# Nanobody variants against a Tc1-like transposase DDE domain-containing protein

The target was a Tc1-like transposase DDE domain-containing protein from Actinomycetes.

Target sequence: MNTRAWIVFLDESGVSLLPQIRRTYAPRGRTPLLRHRLNWKRASMAGALGYHSTDPERGARLCFHLKPGSYDTTALIKVLEQMKTFYRGEQVVLVWDGLSAHWSRAMRAWVAEQDWLTLERLPAYAPELNPVELLWSSLKKRELANLAGDHLADVADATEQGIHRINHNPQLPWSFLAHTGLTIHPAHPPNLRKDQ

Starting nanobody, numbered sequentially rather than by an antibody scheme: QVQLQESGGGLVQPGGSLRLSCAASGFDFILPSMYWVRQAPEKGLEWVSTISASGKYTYYKESVKGRFTVSRDNAKNTLYLQMNSLKPEDAAQYYCATSGLHTFFIDNLYRGQGTQVTVSS

This is the structural model for those sequences.
């Protein structure tokens, strides 16, 4: 069987954590410090959906990365280094939007050294072309809906439950792709619309 | 850099018990699922158990359900596998494993050097 590239769509999404309420000892007049520790905490998810361009029998691949805070170029390069291990021995065409961290000078320099990875850009006005957006919708309507946990590990648990659900229904990743209207042909990269 | 170090293997009689430990560093331990995998001589890598980031959800290969218990201590960055009622077919090199990505593919996981479990009659 002729091995071609994996087409991998990647996107990030933010998650706000609920404030925690807990007892603590504080000096008189220092109550605001307790509220600061319980204030808004943020985490971000990076989701990646991979589709083999020539061999659909290999199935879709789905993986996440989760971190406190947000992604910058340095954090995204670390994600891509892990994806290199995940896709060891494979060629990857990574499709993501035009966010500045995705196309920064440092990112482009790092990618230029990678013989396994090619970047492709989604149009800025068409986020619906990224099947990961449908993945986010699926997760946010189910496992992340009304998440009672307020710790990062609870967010990680909920996202893993969603990943488990999707892996038990392997048609879901393909339905996400089909909903975008994109097609992946066995002999060619995806046919992406560009606003140029 | 992801670093994983397994310990607690050894020689036991059939029906015996062992507790494996895995010390982890170089990543945010509370974020990924952790896995136990094993490899018997001349066999491929075999999934044994999975534990979610919070430790609330555990999964086991059918042949070890009821005998093995996976746990994690997120404050100590340590993963455990309690193995009870050990059988000769459980003898293997045991590895803890993870990816920085949440996935159920075990093929591209970081793993340590392993710890040997031997069950002798």
């Amino acid at each position: 069987m002729n091995t071609r590239a994996w087409i991998v769509f990647l996107d990030e999404s933010g998650v706000s954590l609920l404030p925690q309420i807990r007892r603590t000892y504080a000096p008189r007049g220092r109550t605001p410090l307790l509220r600061h520790r319980l204030n808004w905490k943020r985490a971000s998810m990076a989701g990646a959906l991979g589709y083999h361009s020539t061999d659909p029998e290999r199935g879709a691949r789905l993986c996440f990365h989760l971190k406190p805070g947000s992604y910058d170029t340095t954090a995204l390069i670390k994600v891509l280094e892990q994806m290199k291990t995940f896709y060891r021995g494979e060629q990857v065409v990574l499709v993501w939007d035009g966010l500045s961290a995705h196309w920064s000078r440092a990112m482009r320099a790092w990618v230029a050294e990678q013989d396994w990875l090619t970047l492709e850009r989604l149009p800025a006005y068409a986020p619906e072309l990224n099947p990961v957006e449908l993945l986010w919708s699926s997760l946010k309507k189910r496992e992340l809906a009304n998440l009672a946990g307020d710790h990062l590990a609870d967010v990680a648990d909920a996202t893993e439950q969603g990943i488990h659900r999707i892996n038990h229904n392997p048609q879901l990743p393909w339905s996400f792709l089909a909903h975008t209207g994109l097609t992946i042909h066995p002999a060619h990269p995806p046919n992406l619309r560009k606003d140029q | 850099q992801v670093q994983l170090q397994e310990s607690g293997g050894g020689l036991v009689q059939p029906g015996g018990s062992l507790r494996l430990s895995c010390a982890a560093s170089g990543f945010d331990f509370i974020l990924p699922s952790m896995y136990w995998v094993r490899q018997a001589p001349e066999k491929g890598l075999e999934w044994v158990s999975t534990i979610s980031a919070s430790g609330k959800y555990t999964y086991y290969k059918e042949s070890v359900k009821g005998r093995f218990t996976v746990s994690r201590d997120n404050a100590k960055n340590t993963l455990y596998l309690q193995m009870n009622s050990l059988k000769p077919e459980d003898a293997a090199q045991y590895y803890c494993a993870t990816s920085g990505l949440h996935t159920f593919f075990i093929d591209n996981l970081y793993r340590g050097q392993g710890t040997q479990v031997t069950v002798s009659s």

All structures and outcomes below were computed, and none was tested experimentally.

## CDR1 and the start of CDR3

Round 1 made the swap p.Leu31Gln in CDR1, where the leucine lay against target Leu66 and Leu152. The predicted call was greatly reduced binding, and the starting design was retained. The variant could not be placed reliably on the target. A polar amide was probably a poor partner for two hydrophobic leucines.

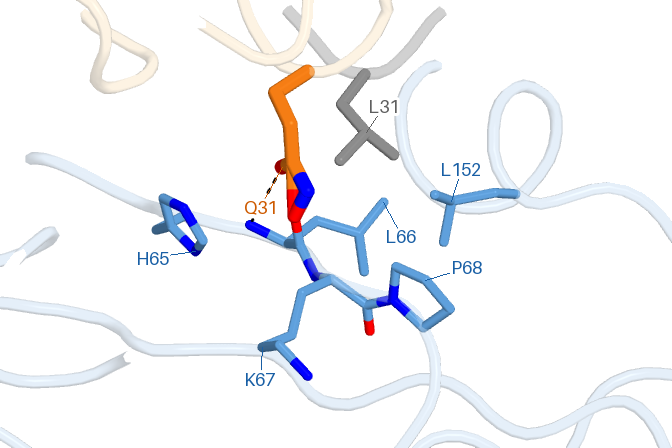
Binder swap p.Leu31Gln, with the old side chain in gray, the new one in orange, and target residues including Leu66 and Leu152 in blue. Here and below, any dashes link polar atoms that lie close in one sampled model; the text follows the consensus of the predictions, so the two can differ.

Round 2 tested p.Leu101Phe in CDR3, replacing a leucine that touched target His65, Gln82 and Met83. In the model, the swap seemed not to matter for binding, and it was not kept. The ring reached His65 and Gln82 but not Met83, while binder His102 gained contacts with target Thr159 and Glu160, and binder Phe104 with target Phe64. These shifts may have offset one another.

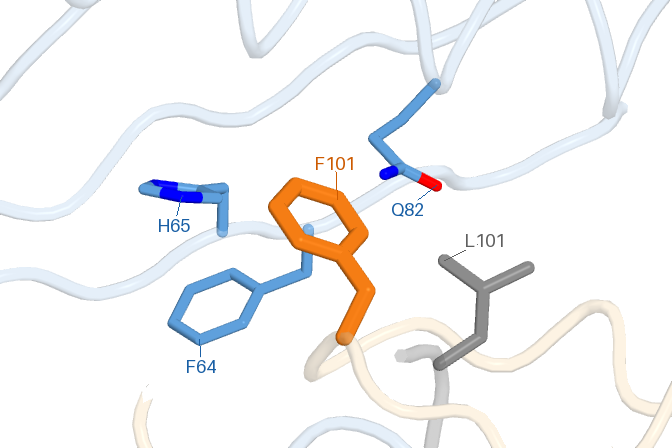
Binder swap p.Leu101Phe beside target Phe64, His65 and Gln82, with the old binder laid onto the new pose.

Round 3 introduced p.Gly100Leu at a CDR3 glycine whose backbone formed a hydrogen bond with target Gln82. With this swap applied, binding was expected to go up, and the variant became the best design so far. Leu100 lost that bond and only grazed target Phe64, His65 and Gln82, but binder Tyr110 now rested on Gln82 and hydrogen-bonded to it. The benefit may have been indirect, since replacing glycine restricts the shapes a loop can adopt.

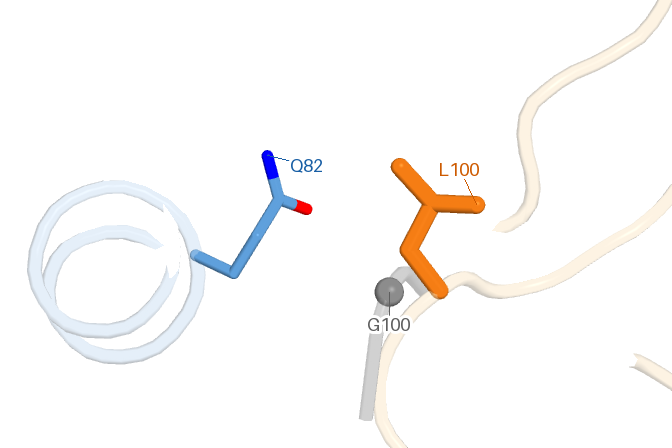
Binder swap p.Gly100Leu beside target Gln82.

## Around the target's acidic helix

Round 4 combined p.Ile30Ser in CDR1, p.Ser52Glu and p.Ala53Met in CDR2, and p.Asn108His in CDR3. Binder Ile30, Ala53 and Asn108 had touched target Leu152, Ala153 and Thr85, respectively, while Ser52 and the Ala53 backbone had hydrogen-bonded to target Asp157. The prediction for this set was a large loss of binding, and it was discarded. No dependable bound arrangement emerged. Glutamate may have repelled Asp157, and methionine may have crowded the helix, but no swap was tested alone.

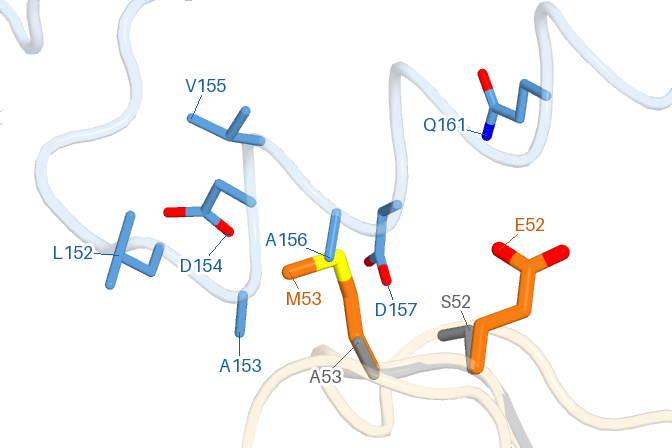
Binder swaps p.Ala53Met and p.Ser52Glu near target Ala153, Asp154 and Asp157, with the variant laid onto the earlier design's pose.

Round 5 made p.Ser33Tyr in CDR1, where the serine hydrogen-bonded to target Glu160. The swap seemed to hurt modelled binding and was dropped. Tyrosine leaned against Glu160 without forming the bond, which suggested that a short side chain placed its hydroxyl better for this carboxylate.

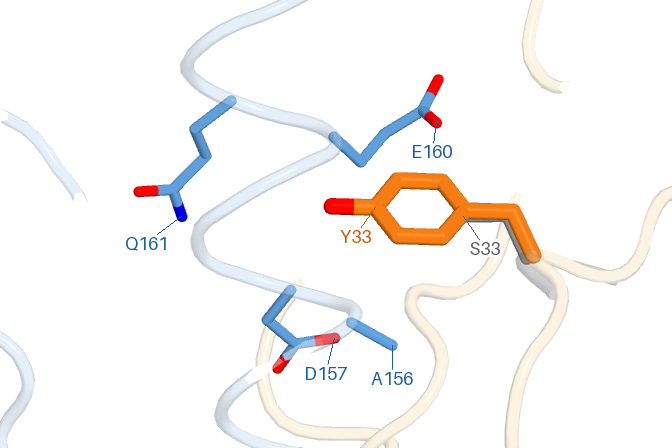
Binder swap p.Ser33Tyr beside target Ala156, Asp157, Glu160 and Gln161.

## CDR3 near target Thr85 and Phe86

Round 6 tested p.Asn108Leu, replacing an asparagine that rested on target Thr85. With leucine in place, binding was predicted to stay flat, so the best design so far was unchanged. Leu108 found no lasting partner, and binder Tyr110 lost its contacts with target Gln82. Neither those contacts nor the one with Thr85 appeared essential.

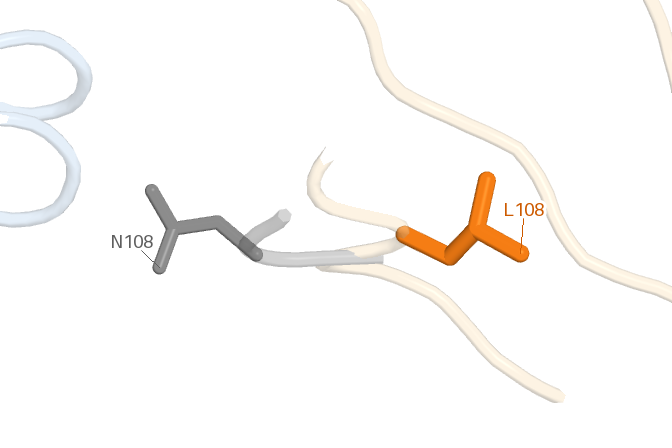
Binder swap p.Asn108Leu, with the old binder laid onto the new pose and no target residue near enough to draw.

Round 7 introduced p.Thr103Trp at a threonine lying against target Cys63 and Phe86. The computed call was reduced binding, and threonine stayed. Tryptophan kept only the Phe86 contact. Binder Leu101 also parted from target Met83 and binder Phe104 from target Asn167, while binder Tyr110 lost its hydrogen bond to target Gln82. The bulky indole had probably displaced the surrounding loop.

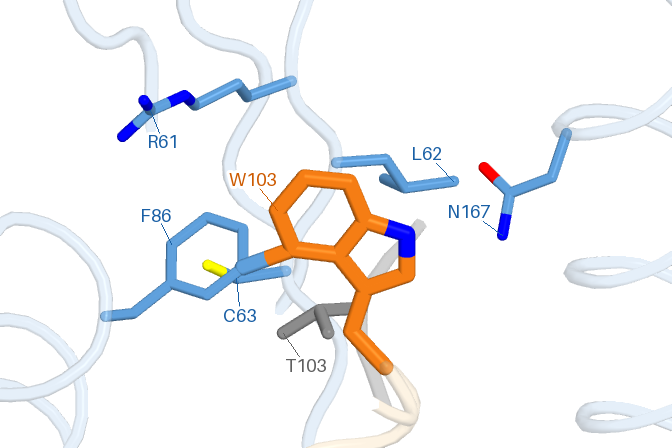
Binder swap p.Thr103Trp among target residues including Cys63, Phe86 and Asn167.

Round 8 made p.Phe105Asp. This phenylalanine had touched target Phe86 in the starting design but had no persistent contact in the best design so far. The swap seemed to help predicted binding and was carried forward with p.Gly100Leu. Aspartate likewise stayed clear of lasting contact. A backbone hydrogen bond with target Phe64 passed from binder His102 to Leu101, and contacts with target His65 and Asn167 were lost. These changes did not clearly explain the gain, although a charged residue may have suited an unengaged position better than an aromatic ring.

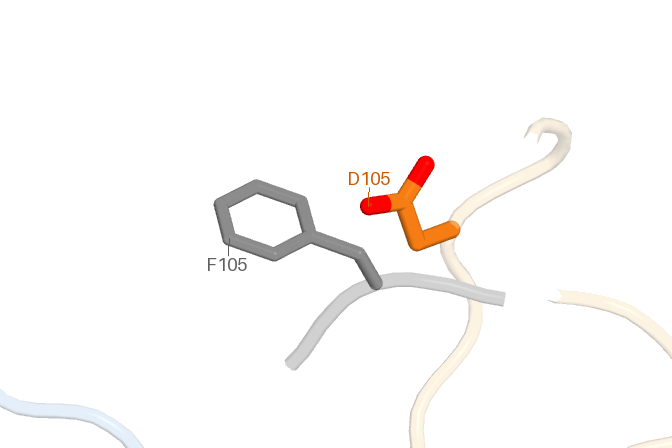
Binder swap p.Phe105Asp, with no target residue near enough to draw.

## The target strand and its neighboring helices

Round 9 combined p.Ser33Asn, p.Ser54Asn, p.Leu100Thr and p.Leu101Met. Binder Ser33 had by now only brushed target Glu160, while Ser54 in CDR2 had touched target Ala153 and hydrogen-bonded to Asp157. Both leucines had met target Gln82, and Leu101 had also engaged target Cys63, Met83 and the Phe64 backbone. With all four applied, binding was expected to fall steeply, and the set was rejected.

Binder Asn33 hydrogen-bonded to target Glu160 and binder Asn54 to target Asp154, while Met101 reached target Cys63, His65, Val79 and Gln82. However, Thr100 made only glancing contacts, and binder Ile30 and Leu31 lost target Leu152 and Leu66, respectively. The new polar bonds may not have compensated for lost hydrophobic packing, though no single swap could be blamed.

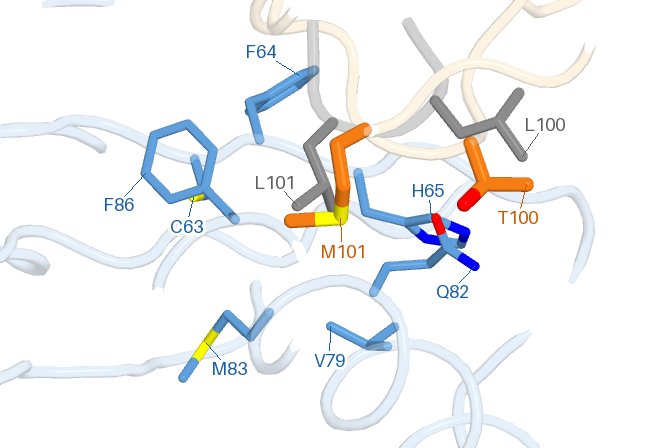
Binder swaps p.Leu101Met and p.Leu100Thr near target Cys63, Phe64, His65, Val79 and Gln82.

Round 10 isolated p.Leu101Met, at the leucine that touched target Cys63, Gln82 and Met83 and bonded to the Phe64 backbone. The predicted call was no effect on binding, and leucine was retained. Methionine kept only the Cys63 and Gln82 contacts, and binder Thr103 left target Phe86. As with phenylalanine, the position seemed to accept another large hydrophobic residue, so the loss in round 9 probably involved the other swaps.

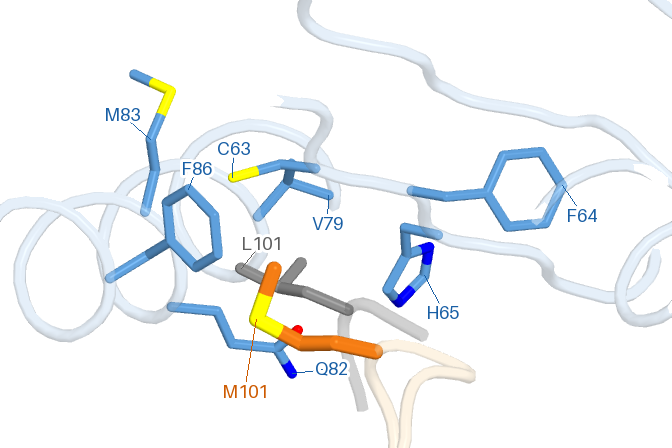
Binder swap p.Leu101Met near target Cys63, Phe64, Gln82 and Met83.

Round 11 tested p.Ser33Thr at the serine that lightly touched target Glu160. The swap appeared to make no difference to computed binding and was not adopted. Threonine made the same marginal contact, consistent with a site that accommodated small hydroxyl side chains more readily than tyrosine.

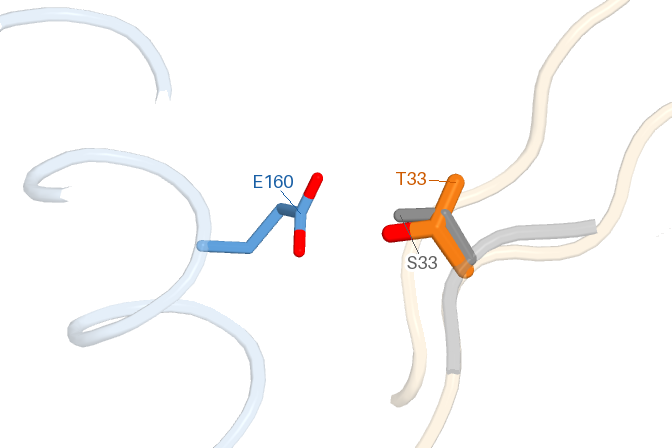
Binder swap p.Ser33Thr beside target Glu160.

Round 12 combined p.Ala53Gly, p.Leu100Phe, p.Leu101Ile and p.Tyr110Arg. Binder Ala53 had sat against target Ala153, with its backbone bonded to target Asp157. The three CDR3 residues had all met target Gln82, the tyrosine only faintly, and Leu101 had also held target Cys63, Phe64 and Met83. Once these swaps were applied, predicted binding went down sharply, and none was kept. The model gave no trustworthy placement, so contacts could not explain the loss. A looser CDR2 or crowding near Gln82 was possible.

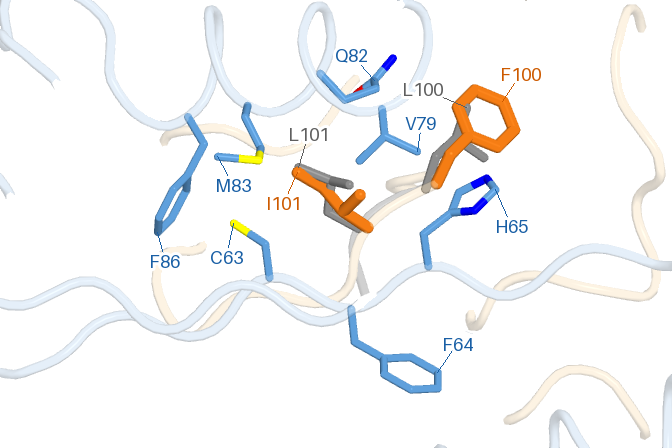
Binder swaps p.Leu101Ile and p.Leu100Phe near target Cys63, Phe64, Gln82 and Met83.

Round 13 joined p.Pro32Leu in CDR1 with p.His102Phe, p.Thr103Val and p.Tyr110His in CDR3. The proline had lacked a regular partner, and His102 had touched target Phe64 and hydrogen-bonded to target Glu160. Thr103 had lain on target Cys63 and Phe86, and Tyr110 had skimmed target Gln82. The predicted call was enhanced binding, and all four swaps entered the best design so far.

Binder Phe102 packed against target Phe64, Leu66 and Glu160, Val103 kept target Phe86, and His110 hydrogen-bonded to target Gln82. Leu32 made no lasting contact, but its neighbor Leu31 gained target Lys67 and Pro68. Broader nonpolar packing along the target strand was a plausible reason, although the credit belonged to the set as a whole.

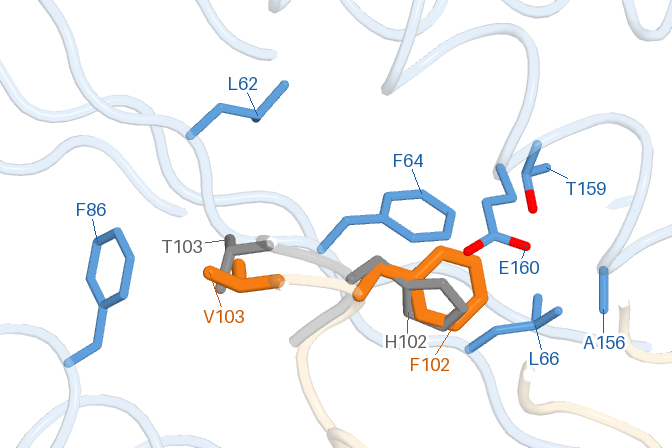
Binder swaps p.His102Phe and p.Thr103Val near target Phe64, Leu66, Phe86 and Glu160.

## The surface from target Leu66 to Asp157

Round 14 applied p.Leu31Gln to this new background, in which the leucine touched target Leu66, Lys67, Pro68 and Leu152. The swap seemed to hurt modelled binding severely and was rejected. Glutamine retained only Leu152, and binder Asp28 lost target Pro68, although binder Phe102 and Val103 gained some packing. Together with round 1, this suggested that the patch needed a hydrophobic partner at binder position 31.

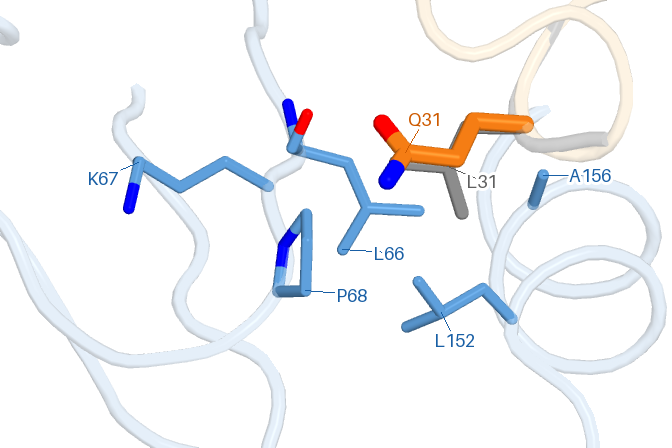
Binder swap p.Leu31Gln beside target Leu66, Lys67, Pro68 and Leu152.

Round 15 tested p.Phe102Met, replacing the ring that lay on target Phe64, Leu66 and Glu160. With methionine there, binding was expected to stay level, and phenylalanine remained. Met102 kept those partners and added target Thr159 and Ile163, while binder Leu101 reached target Phe86 and binder Val103 reached target Cys63. A flexible hydrophobic chain apparently served as well as the ring, with no evident benefit from the extra contacts.

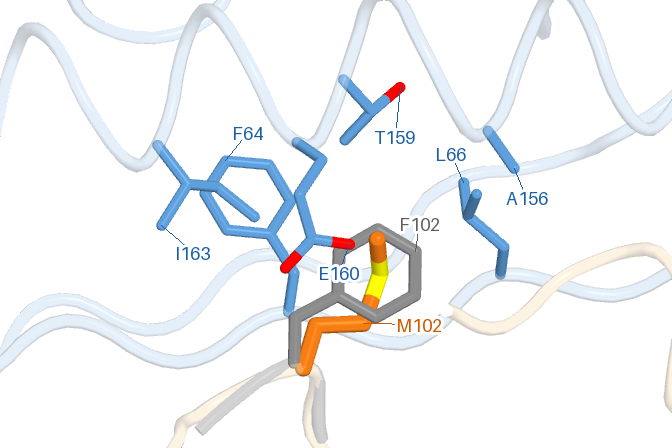
Binder swap p.Phe102Met among target Phe64, Leu66, Thr159, Glu160 and Ile163.

Round 16 made p.Leu31Ile at the leucine spanning target Leu66, Lys67, Pro68 and Leu152. The computed call was unchanged binding, and the swap was set aside. Isoleucine lost Lys67 and Pro68 but held both target leucines. Given the results with glutamine, nonpolar contact with that pair was probably what mattered most.

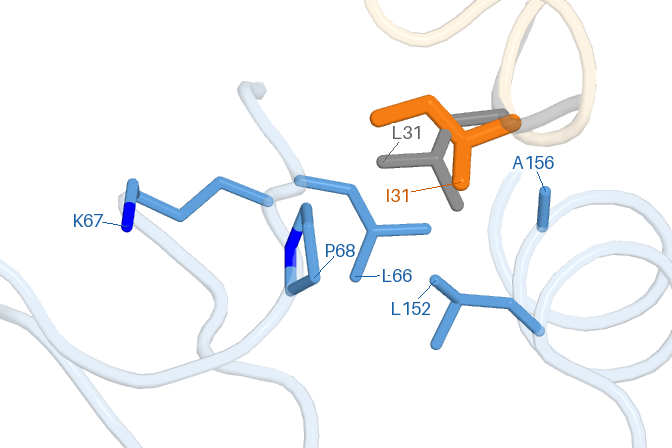
Binder swap p.Leu31Ile beside target Leu66, Lys67, Pro68 and Leu152.

Round 17 introduced p.Tyr57Phe in CDR2, where the tyrosine rested against target Asp157. The swap seemed not to matter for predicted binding and was not kept. Phenylalanine made the same contact, implying that the hydroxyl contributed little.

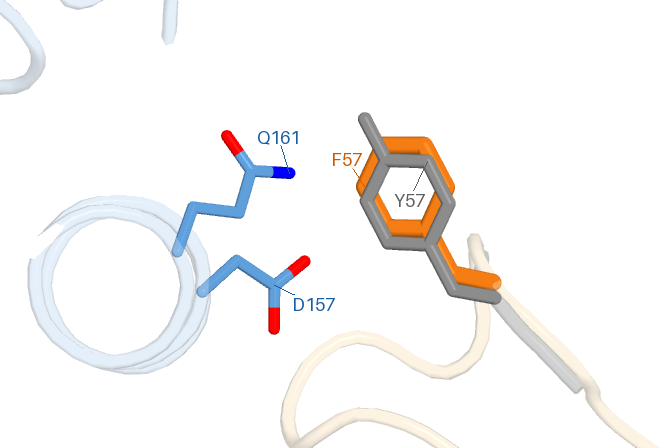
Binder swap p.Tyr57Phe beside target Asp157 and Gln161.

## The interface as a whole

The best design overall came from round 13 and carried p.Pro32Leu, p.Gly100Leu, p.His102Phe, p.Thr103Val, p.Phe105Asp and p.Tyr110His. It ranked far above the start in the predictions, and its interface was modelled with confidence.

Final nanobody: QVQLQESGGGLVQPGGSLRLSCAASGFDFILLSMYWVRQAPEKGLEWVSTISASGKYTYYKESVKGRFTVSRDNAKNTLYLQMNSLKPEDAAQYYCATSLLFVFDIDNLHRGQGTQVTVSS

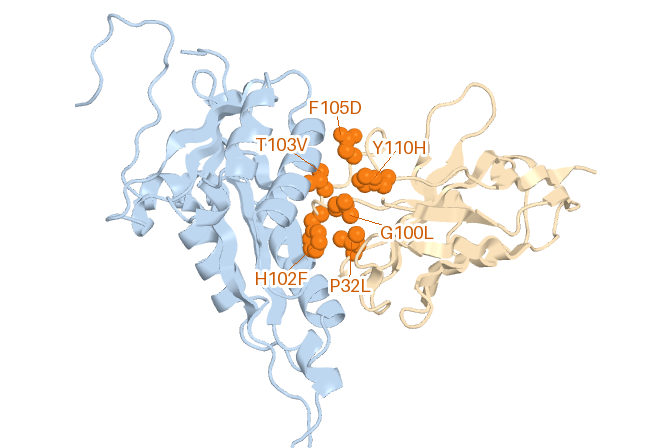
The whole final complex, with the target in pale blue, the binder in pale orange, and side chains that differ from the start as orange spheres.

The predictions favored hydrophobic side chains along the target strand and the helices beside it. Binder position 31 needed an aliphatic residue, leucine or isoleucine, against target Leu66 and Leu152. Position 101 accepted leucine, methionine or phenylalanine near target Gln82, and position 102 took phenylalanine or methionine against target Phe64 and Leu66. Leucine was preferred to glycine at position 100, and aspartate to phenylalanine at the unengaged position 105. Binder Leu32, Phe102, Val103 and His110 were favored as a group, with the valine on target Phe86 and the histidine bonded to target Gln82.

Against the acidic helix, the favored design kept small residues: binder Ser33 bonded to target Glu160, and binder Ser52, Ala53 and Ser54 to target Asp157, although those three were varied only in combinations. The predictions argued against polar glutamine at binder position 31, against bulky aromatic rings at positions 33 and 103, and, less certainly, against added bulk or negative charge facing target Asp157.